Target, an acyl carrier protein from Paracoccaceae: MLSAESIAELFSSVLGLDCDPDDSFFDLGGDSLSAVTLMTRLSALAGQPLPVSLLLDCQSPAELAAYLRSAPQVAGV
Starting binder, an antibody Fv given as heavy then light variable domain: VH: QVQLTESGPGLVAPSQSLSITCTVSGFSLFDYGVHWVRQPPGKGLEWLVVIYFSDFKFYNSALKSRLSISKDNSKSQVFLKMNSLQTDDTAMYYCARLSNKYYWGQGTTLTVSS VL: DIELTQSPATLSVTPGDSVSLSCRASQSIDKDLHWYQQKSHESPRLLIKYASKLMSGIPSRFSGSGSGTDFTLSINSVETEDFGMYFCQQAYQLPFTFGGGTKLEIK

A model of the two together, with the target as the first chain:
């Protein structure tokens, strides 16, 4: 299970600076190219494909971790 | 400055539907999700739902069948709908940004009375 | 869903007393726990995020500790402005959930 801290380490690796679990990727200077790099690496670590658009919703390591821990909600029948 | 403001109908009869609007300023719905939380009089806080930029939504498990959420990014507005209201849905309804510096609206009261 | 159990339900104290409020999670939530204060007729106010990070503008007499399942909010030398409700909230996973609250009241 990926933690907010492990995702923050990934942010730090991609951006080249220390990252807090509450920091927004884009506030730290992330751009579309680094976002693709981040989400490609995060998908590999999570063992599942994660679209780059997820980073637009869950911009911090903590938000990404919470999303990944949350059970998918099934559309109502 | 960040501000969230709720507006709703105040009083609604049982079995009717709730529609409340959250208007935000000082931040973009492209950057932050908006949450709804309610509080019955004299009781605790109950988280209801979140909506994010790409229309990703997550609902309270017990209330999912009665809740829907939508937004209009150009108007900076988020809309909460709850169907089949009962008297125990009487509460203060808040919209909130629950990340970074964390901001809450002042809330809007819903009374469900027969 | 993750349940949060707050205790005690009510604390009656005199200004100047030091108190501790407890929040217990039904499963490990790492440090993903926030503490809110809510005064009468007001919206909740975030005091502490991620178990121990004091928010800007919150007096240093407030502190938080814990990880996993057991968390504590401490108020050193309670002041009259501190009376009200205190809630914990987990941000470990969706749906987010709140504790039932602890009422801090004057003795």
């Amino acid at each position: 299970m990926l933690s907010a801290e492990s995702i923050a380490e990934l942010f730090s690796s991609v951006l080249g600076l220390d990252c807090d679990p509450d920091d927004s990727f884009f506030d730290l200077g992330g751009d579309s190219l680094s976002a693709v790099t981040l989400m490609t690496r995060l998908s590999a670590l999570a063992g599942q494909p994660l679209p780059v658009s997820l980073l637009l919703d869950c911009q911090s390591p903590a938000e990404l971790a919470a999303y990944l821990r949350s059970a998918p909600q099934v559309a109502g029948v | 400055q960040v501000q969230l403001t709720e507006s709703g109908p105040g009083l609604v009869a049982p079995s009717q539907s709730l529609s409340i609007t959250c208007t935000v300023s000082g931040f973009s719905l492209f950057d932050y999700g908006v949450h709804w939380v309610r509080q019955p009089p004299g009781k605790g806080l109950e988280w209801l739902v979140v909506i994010y930029f790409s229309d990703f939504k997550f609902y309270n498990s017990a209330l999912k069948s009665r809740l829907s959420i939508s937004k209009d990014n150009s108007k900076s507005q988020v809309f909460l709908k709850m169907n089949s209201l009962q008297t125990d849905d009487t509460a203060m309804y808040y919209c909130a940004r629950l990340s970074n510096k964390y901001y809450w609206g002042q809330g809007t009261t819903l009374t469900v009375s027969s | 869903d993750i349940e949060l159990t707050q205790s005690p339900a009510t604390l009656s104290v005199t200004p100047g007393d030091s108190v501790s409020l407890s929040c217990r999670a039904s499963q490990s939530i790492d440090k993903d726990l926030h503490w809110y204060q809510q005064k009468s007729h007001e919206s909740p106010r975030l005091l502490i995020k991620y178990a121990s990070k004091l928010m800007s503008g919150i007096p240093s007499r407030f502190s938080g500790s814990g990880s996993g399942t057991d968390f504590t909010l401490s108020i050193n030398s309670v002041e009259t402005e501190d009376f009200g409700m205190y809630f914990c909230q987990q941000a470990y996973q969706l749906p987010f959930t709140f504790g039932g609250g602890t009422k801090l009241e004057i003795k």

Acyl carrier proteins are small, largely helical proteins that carry growing acyl chains between enzymes. Residues here are numbered sequentially along each chain as shown, not by an antibody scheme. Everything below, structures and effects on binding alike, was computed by a structure prediction model that scored the interface; nothing was measured.

The modelled site had two parts. The heavy chain's second loop covered target Leu56, Asp57, Tyr67, Ser70 and Gln73, mostly with aromatic side chains: Tyr52 on Asp57, Phe53 on Leu56, Phe56 on Tyr67, and Phe58 on Ser70 and Gln73. The light chain met charge with charge. Its Lys49 and Lys53 paired with target Asp22 and Asp20, while its Asp30 and Asp32 paired with target Arg69. Light Tyr50 sat on Asp22 and Ala62, and light Tyr92 on Arg69.

The first candidate combined heavy Tyr59Asn and heavy Asn100Thr. Tyr59, in the second loop, made a hydrogen bond to target Gln73 through its backbone; Asn100, in the third loop, only grazed Asp22. The candidate ranked far worse, and the running best stayed as it was. The model no longer settled on a trustworthy pose, so there are no new contacts to read. Losing the aromatic ring at 59 may have mattered, but the pair was not separated.

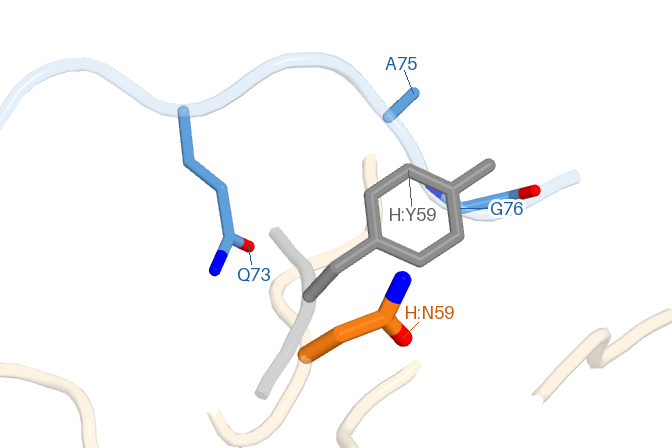
Close-up of heavy Tyr59Asn near target Gln73, Ala75 and Gly76, with the old side chain in gray, the new one in orange and the target's residues in blue. Only one of the repeated predictions is pictured each time, with dashes for its possible hydrogen bonds; only those that persist from model to model count as bonds in the text.

Next came heavy Tyr32Trp, heavy Phe56Tyr and light Tyr50Val together. Heavy Tyr32 lightly touched target Asp27, Phe56 lay against Tyr67, and light Tyr50 both hydrogen-bonded to Asp22 and covered Ala62. Predicted affinity fell sharply, and the running best was kept. Again no reliable placement emerged. Valine cannot replace tyrosine's side-chain hydrogen bond, a possible contributor, though any of the three substitutions could be responsible.

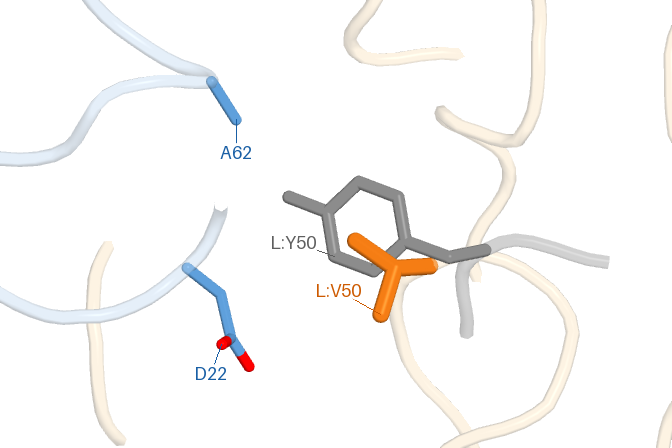
Close-up of light Tyr50Val with target Asp22 and Ala62.

Another candidate carried heavy Tyr102Thr, light Lys49Ser and light Leu94Ile. Heavy Tyr102 had slight contact with target Asp22, light Lys49 formed a salt bridge with that same aspartate, and light Leu94 hydrogen-bonded to Ser70 through its backbone. It scored below the running best, which was retained. The pose shifted: Ser49 kept only a hydrogen bond to Asp22, Thr102 had no steady contact, and Ile94 kept its backbone bond while also touching Ser70. Light Asp30 lost Arg69 and ended up near Glu5, another acid. Weaker charge pairing probably contributed, but the individual effects remain mixed.

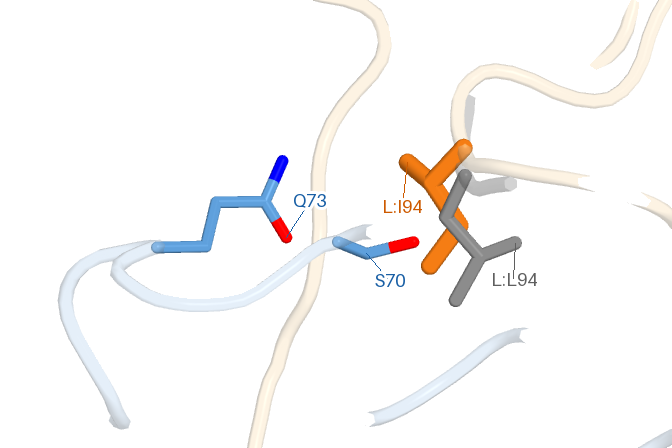
Close-up of light Leu94Ile with target Ser70 and Gln73.

Heavy Phe58Asn was then tried alone. Phe58, in the second loop, rested on target Ser70 and Gln73. The substitution was predicted to destabilize the complex severely, so phenylalanine stayed. No dependable pose was left to inspect. Since nothing else changed, the loss belongs to this position, and the likely reason is that a small polar side chain cannot replace a large aromatic surface.

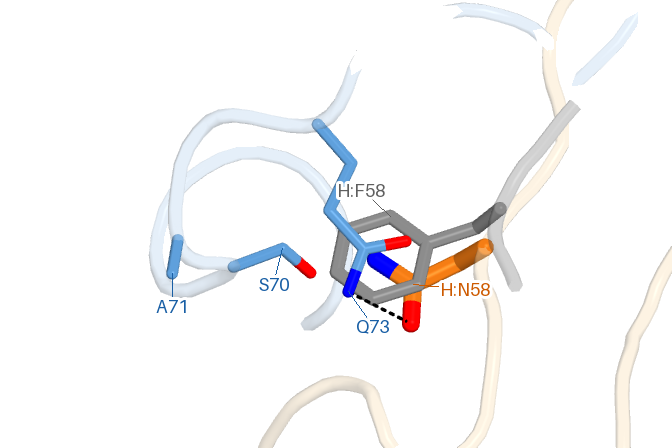
Close-up of heavy Phe58Asn with target Ser70, Ala71 and Gln73.

The same Phe58Asn was also combined with heavy Tyr52Ser and light Gln93Asp. Tyr52 covered target Asp57, and light Gln93 lay along Arg69. This candidate ranked far below the running best and was dropped. The model gave no usable interface. Phe58Asn had already been enough for a large loss by itself, so this result says little about Ser52 or Asp93.

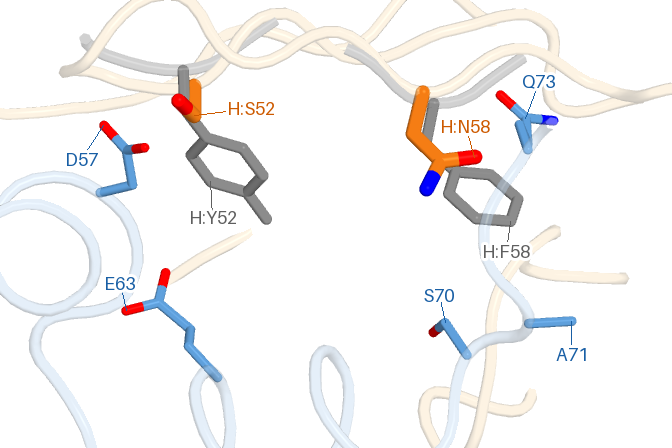
Close-up of heavy Phe58Asn and heavy Tyr52Ser, laid onto the earlier design's pose, with target Asp57, Glu63, Ser70, Ala71 and Gln73.

Heavy Phe58Thr tested the position alone once more, with the original phenylalanine still on target Ser70 and Gln73. It was expected to hurt badly, and the running best did not change. The predicted placement was once again unreliable. Threonine, like asparagine, is smaller than phenylalanine and lacks its ring, which fits the idea that this spot needs aromatic bulk.

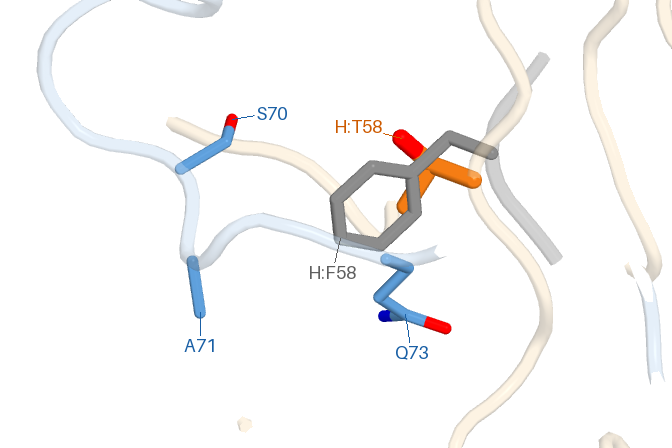
Close-up of heavy Phe58Thr with target Ser70, Ala71 and Gln73.

Heavy Tyr32Arg, heavy Phe58Gln and light Tyr92Glu formed the next candidate. Heavy Tyr32 had its light touch on target Asp27, Phe58 its contact with Ser70 and Gln73, and light Tyr92 both lay on Arg69 and hydrogen-bonded to it through its backbone. Predicted affinity dropped steeply, and none of the three was kept. No firm pose remained. Glutamine again removes the ring at 58, a plausible cause, but the other two changes cannot be cleared.

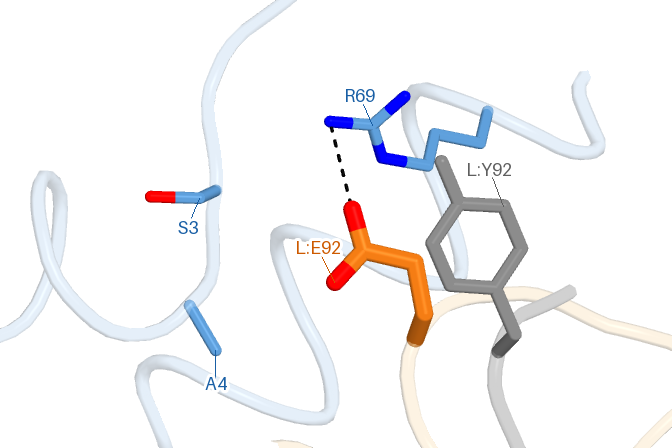
Close-up of light Tyr92Glu with target Ser3, Ala4 and Arg69.

Light Ala91Trp and light Tyr92Glu were paired next, both in the light chain's third loop. Ala91 only brushed target Ala66, while Tyr92 held Arg69 as before. The pair scored far below the running best and was set aside. The interface could not be placed with confidence. Glutamate could in principle attract Arg69, so charge alone does not explain the loss; tryptophan's bulk at 91 may have been hard to fit, but that is a guess.

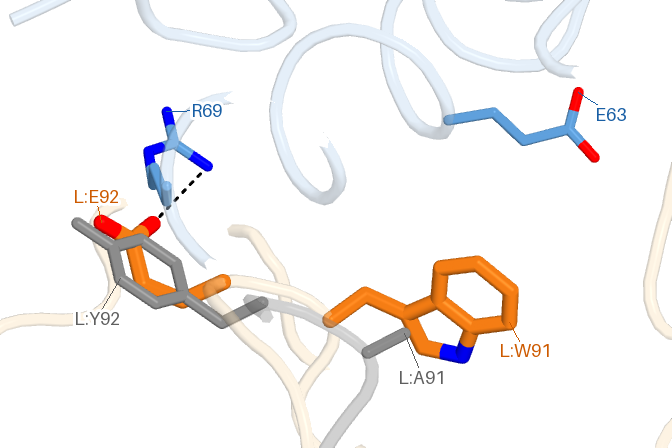
Close-up of light Tyr92Glu and light Ala91Trp with target Glu63 and Arg69.

Light Tyr50Asp went in alone. Tyr50, in the second loop of the light chain, hydrogen-bonded to target Asp22 and covered Ala62. The substitution was predicted to destabilize the complex by a wide margin, and tyrosine was retained. No trustworthy pose came back. The likely problem is charge: an aspartate here would bring a second negative group towards Asp22, as well as removing the ring.

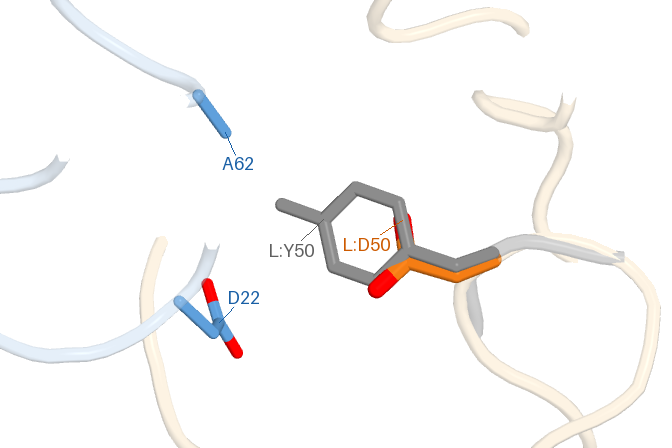
Close-up of light Tyr50Asp, laid onto the earlier design's pose, with target Asp22 and Ala62.

Light Tyr50Glu was tested together with heavy Phe56Tyr, whose phenylalanine lay on target Tyr67. The candidate ranked worse, and the running best carried on. This time the pose held. Heavy Tyr56 still lay on Tyr67, but light Glu50 sat close to Asp20 and Asp22, all three negatively charged, and heavy Lys64 lost its contact with Gln73. Repulsion at light 50 is the likelier cause, though the two substitutions were not separated.

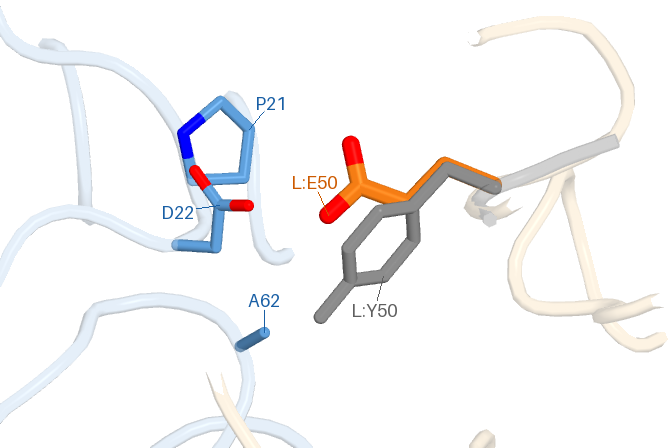
Close-up of light Tyr50Glu with target Pro21, Asp22 and Ala62.

Heavy Tyr59Ala, light Asp32Asn and light Tyr92Phe followed as a set. Heavy Tyr59 supplied its backbone bond to target Gln73, light Asp32 a salt bridge to Arg69, and light Tyr92 its contact and backbone bond with Arg69. The set was expected to hurt greatly, and all three were rejected. The model found no convincing arrangement. Asparagine has no charge to pair with Arg69, which may be part of the answer, but the set does not isolate it.

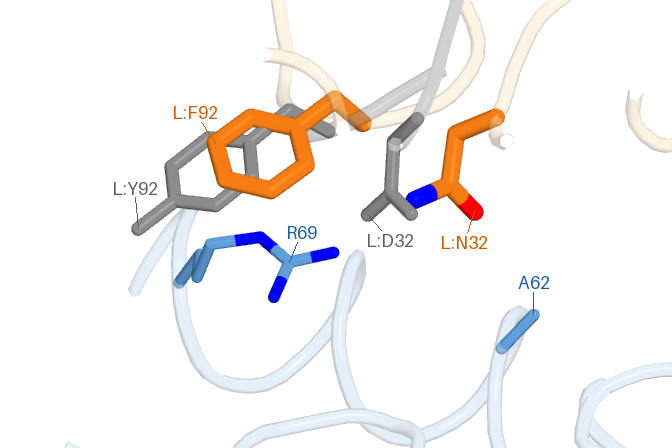
Close-up of light Tyr92Phe and light Asp32Asn with target Ala62 and Arg69.

Heavy Tyr52His changed one residue, the tyrosine covering target Asp57. It scored about level with the running best, so tyrosine was kept. His52 stayed on Asp57, added a hydrogen bond to that residue's backbone and reached Glu63. Heavy Phe56 and Tyr102 also gained contacts, but heavy Asp31 came near Asp27, with like charge. That repulsion may have offset the gains; the contacts alone do not settle it.

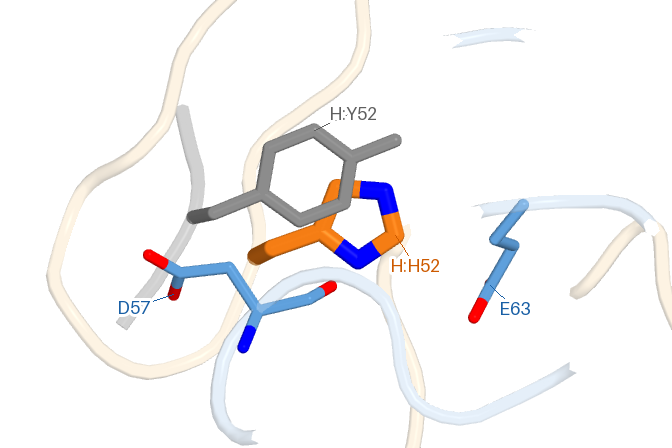
Close-up of heavy Tyr52His with target Asp57 and Glu63.

Heavy Asn100Arg was a single substitution in the third loop, where asparagine barely met target Asp22. It ranked better and became the new running best, so Arg100 was carried forward. The pose shifted. Arg100 rested on Ser24 and formed a salt bridge with Asp27, and heavy Tyr52 gained contact with Cys58 and Tyr67. Heavy Tyr59's and Lys64's contacts with Gln73 were lost, as was light Tyr50's hydrogen bond to Asp22. A long positive side chain probably suits this acidic surface better than a short neutral one.

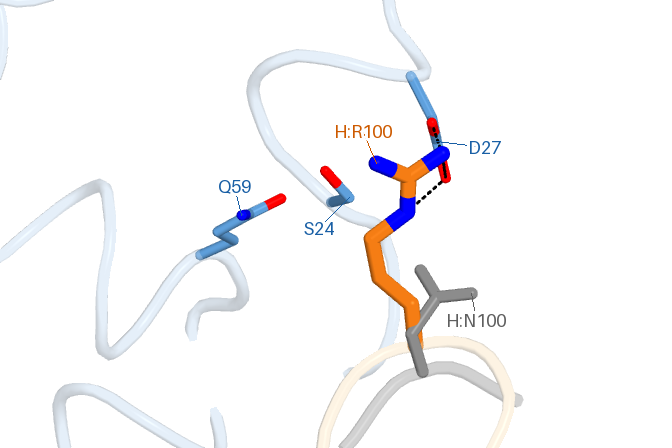
Close-up of heavy Asn100Arg, with the old binder laid onto the new pose, and target Ser24, Asp27 and Gln59.

On that background came heavy Phe53Leu, heavy Ser99Phe and heavy Arg100Glu. Phe53 touched target Ser53 and Leu56 and made a backbone bond to Asp57, Ser99 hydrogen-bonded to Glu63, and Arg100 had its contacts with Ser24 and Asp27. Predicted affinity collapsed, and the running best kept all three original residues. No dependable pose was produced. Reversing the charge at 100 beside target acids is a likely contributor, but not an isolated one.

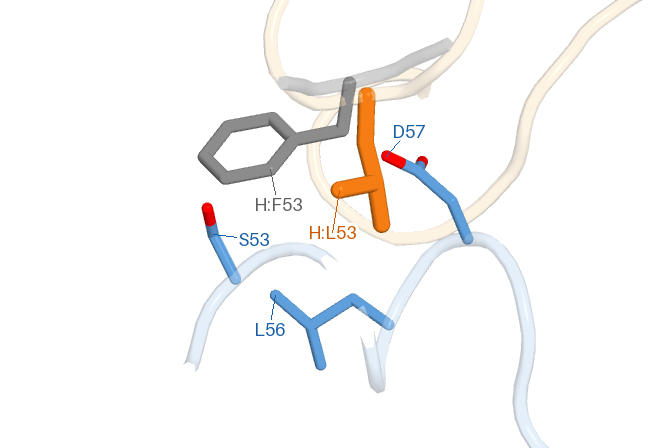
Close-up of heavy Phe53Leu, laid onto the earlier design's pose, with target Ser53, Leu56 and Asp57.

Heavy Asp31Gly and heavy Tyr52Leu were introduced together. Asp31 lightly touched target Leu56, Asp57 and Gln59, while Tyr52 covered Asp57, Cys58 and Tyr67. The pair was predicted to stabilize the complex, and both substitutions joined the running best. Leu52 kept only Asp57, and Arg100 exchanged its salt bridge with Asp27 for a backbone hydrogen bond to Asp22. Heavy Tyr59 regained its backbone bond to Gln73. Removing a negative charge near Asp57 may have helped, but the contacts do not clearly account for the gain or divide the credit.

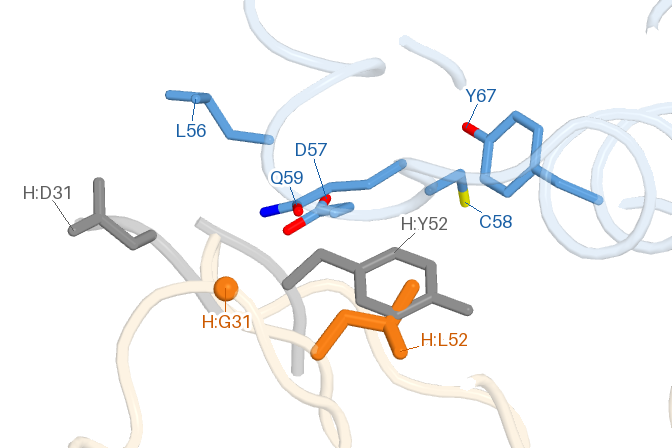
Close-up of heavy Tyr52Leu and heavy Asp31Gly with target Leu56, Asp57, Cys58, Gln59 and Tyr67.

The last candidate joined heavy Phe53Pro, light Asp32Glu and light Leu94Tyr. Phe53 made a backbone bond to target Asp57, light Asp32 a salt bridge with Arg69, and light Leu94 a contact and backbone bond with Ser70. It scored above the running best, and all three were adopted. Pro53 lay on Asp57 without the backbone bond, and Glu32 had only faint contact with Arg69. Tyr94 kept Ser70 and added Ala66. The larger aromatic side chain at light 94 is a reasonable source of the gain, though the trio was never split.

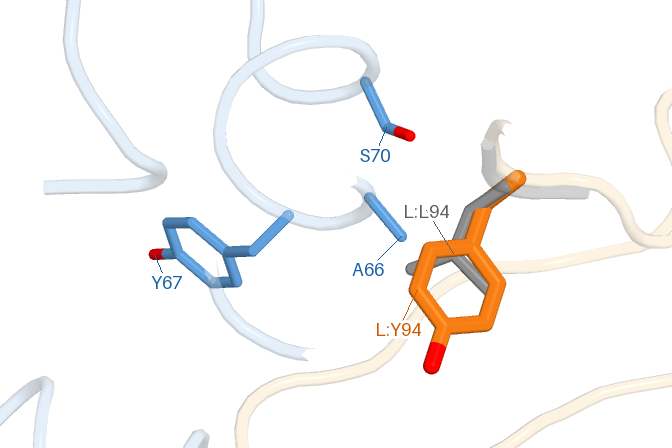
Close-up of light Leu94Tyr with target Ala66, Tyr67 and Ser70.

That last candidate is the overall best, predicted to rank far above the start: VH: QVQLTESGPGLVAPSQSLSITCTVSGFSLFGYGVHWVRQPPGKGLEWLVVILPSDFKFYNSALKSRLSISKDNSKSQVFLKMNSLQTDDTAMYYCARLSRKYYWGQGTTLTVSS VL: DIELTQSPATLSVTPGDSVSLSCRASQSIDKELHWYQQKSHESPRLLIKYASKLMSGIPSRFSGSGSGTDFTLSINSVETEDFGMYFCQQAYQYPFTFGGGTKLEIK

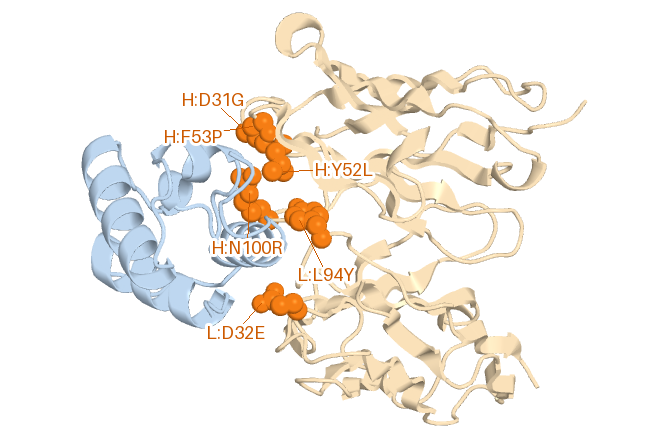
The whole final complex, with the target in pale blue, the binder in pale orange and the side chains that differ from the start as orange spheres.

What this target appears to want is an aromatic and nonpolar surface flanked by well-placed charges. The clearest position is heavy 58: the predictions favor phenylalanine, which ends on target Tyr67, Ser70 and Ala71. Asparagine and threonine each failed alone in the model, and glutamine failed in a group. Heavy Phe56 supports it against Tyr67. Heavy 52 is more tolerant, since histidine was neutral and leucine arrived with a gain shared with Gly31.

Heavy 100 favors arginine, the only substitution there tested alone. In the final model it pairs with Glu63, hydrogen-bonds to Gln59 and, through its backbone, to Asp22. Threonine and glutamate came only in groups that fared far worse. On the light chain, Lys49 and Lys53 answer Asp22 and Asp20, and Asp30 answers Arg69. Light 50 favors tyrosine, and acids are best avoided there: aspartate did badly alone, and glutamate sat among like charges in a poorer pair.

The rest is less certain. Tyrosine at light 94 looks promising, and keeping tyrosine at light 92 looks prudent, but both rest on combined changes. Light 32 gives a mixed picture, with asparagine in a failed set and glutamate in a successful one, as does heavy 53, with leucine and proline. Those positions would need single substitutions before anyone leaned on them.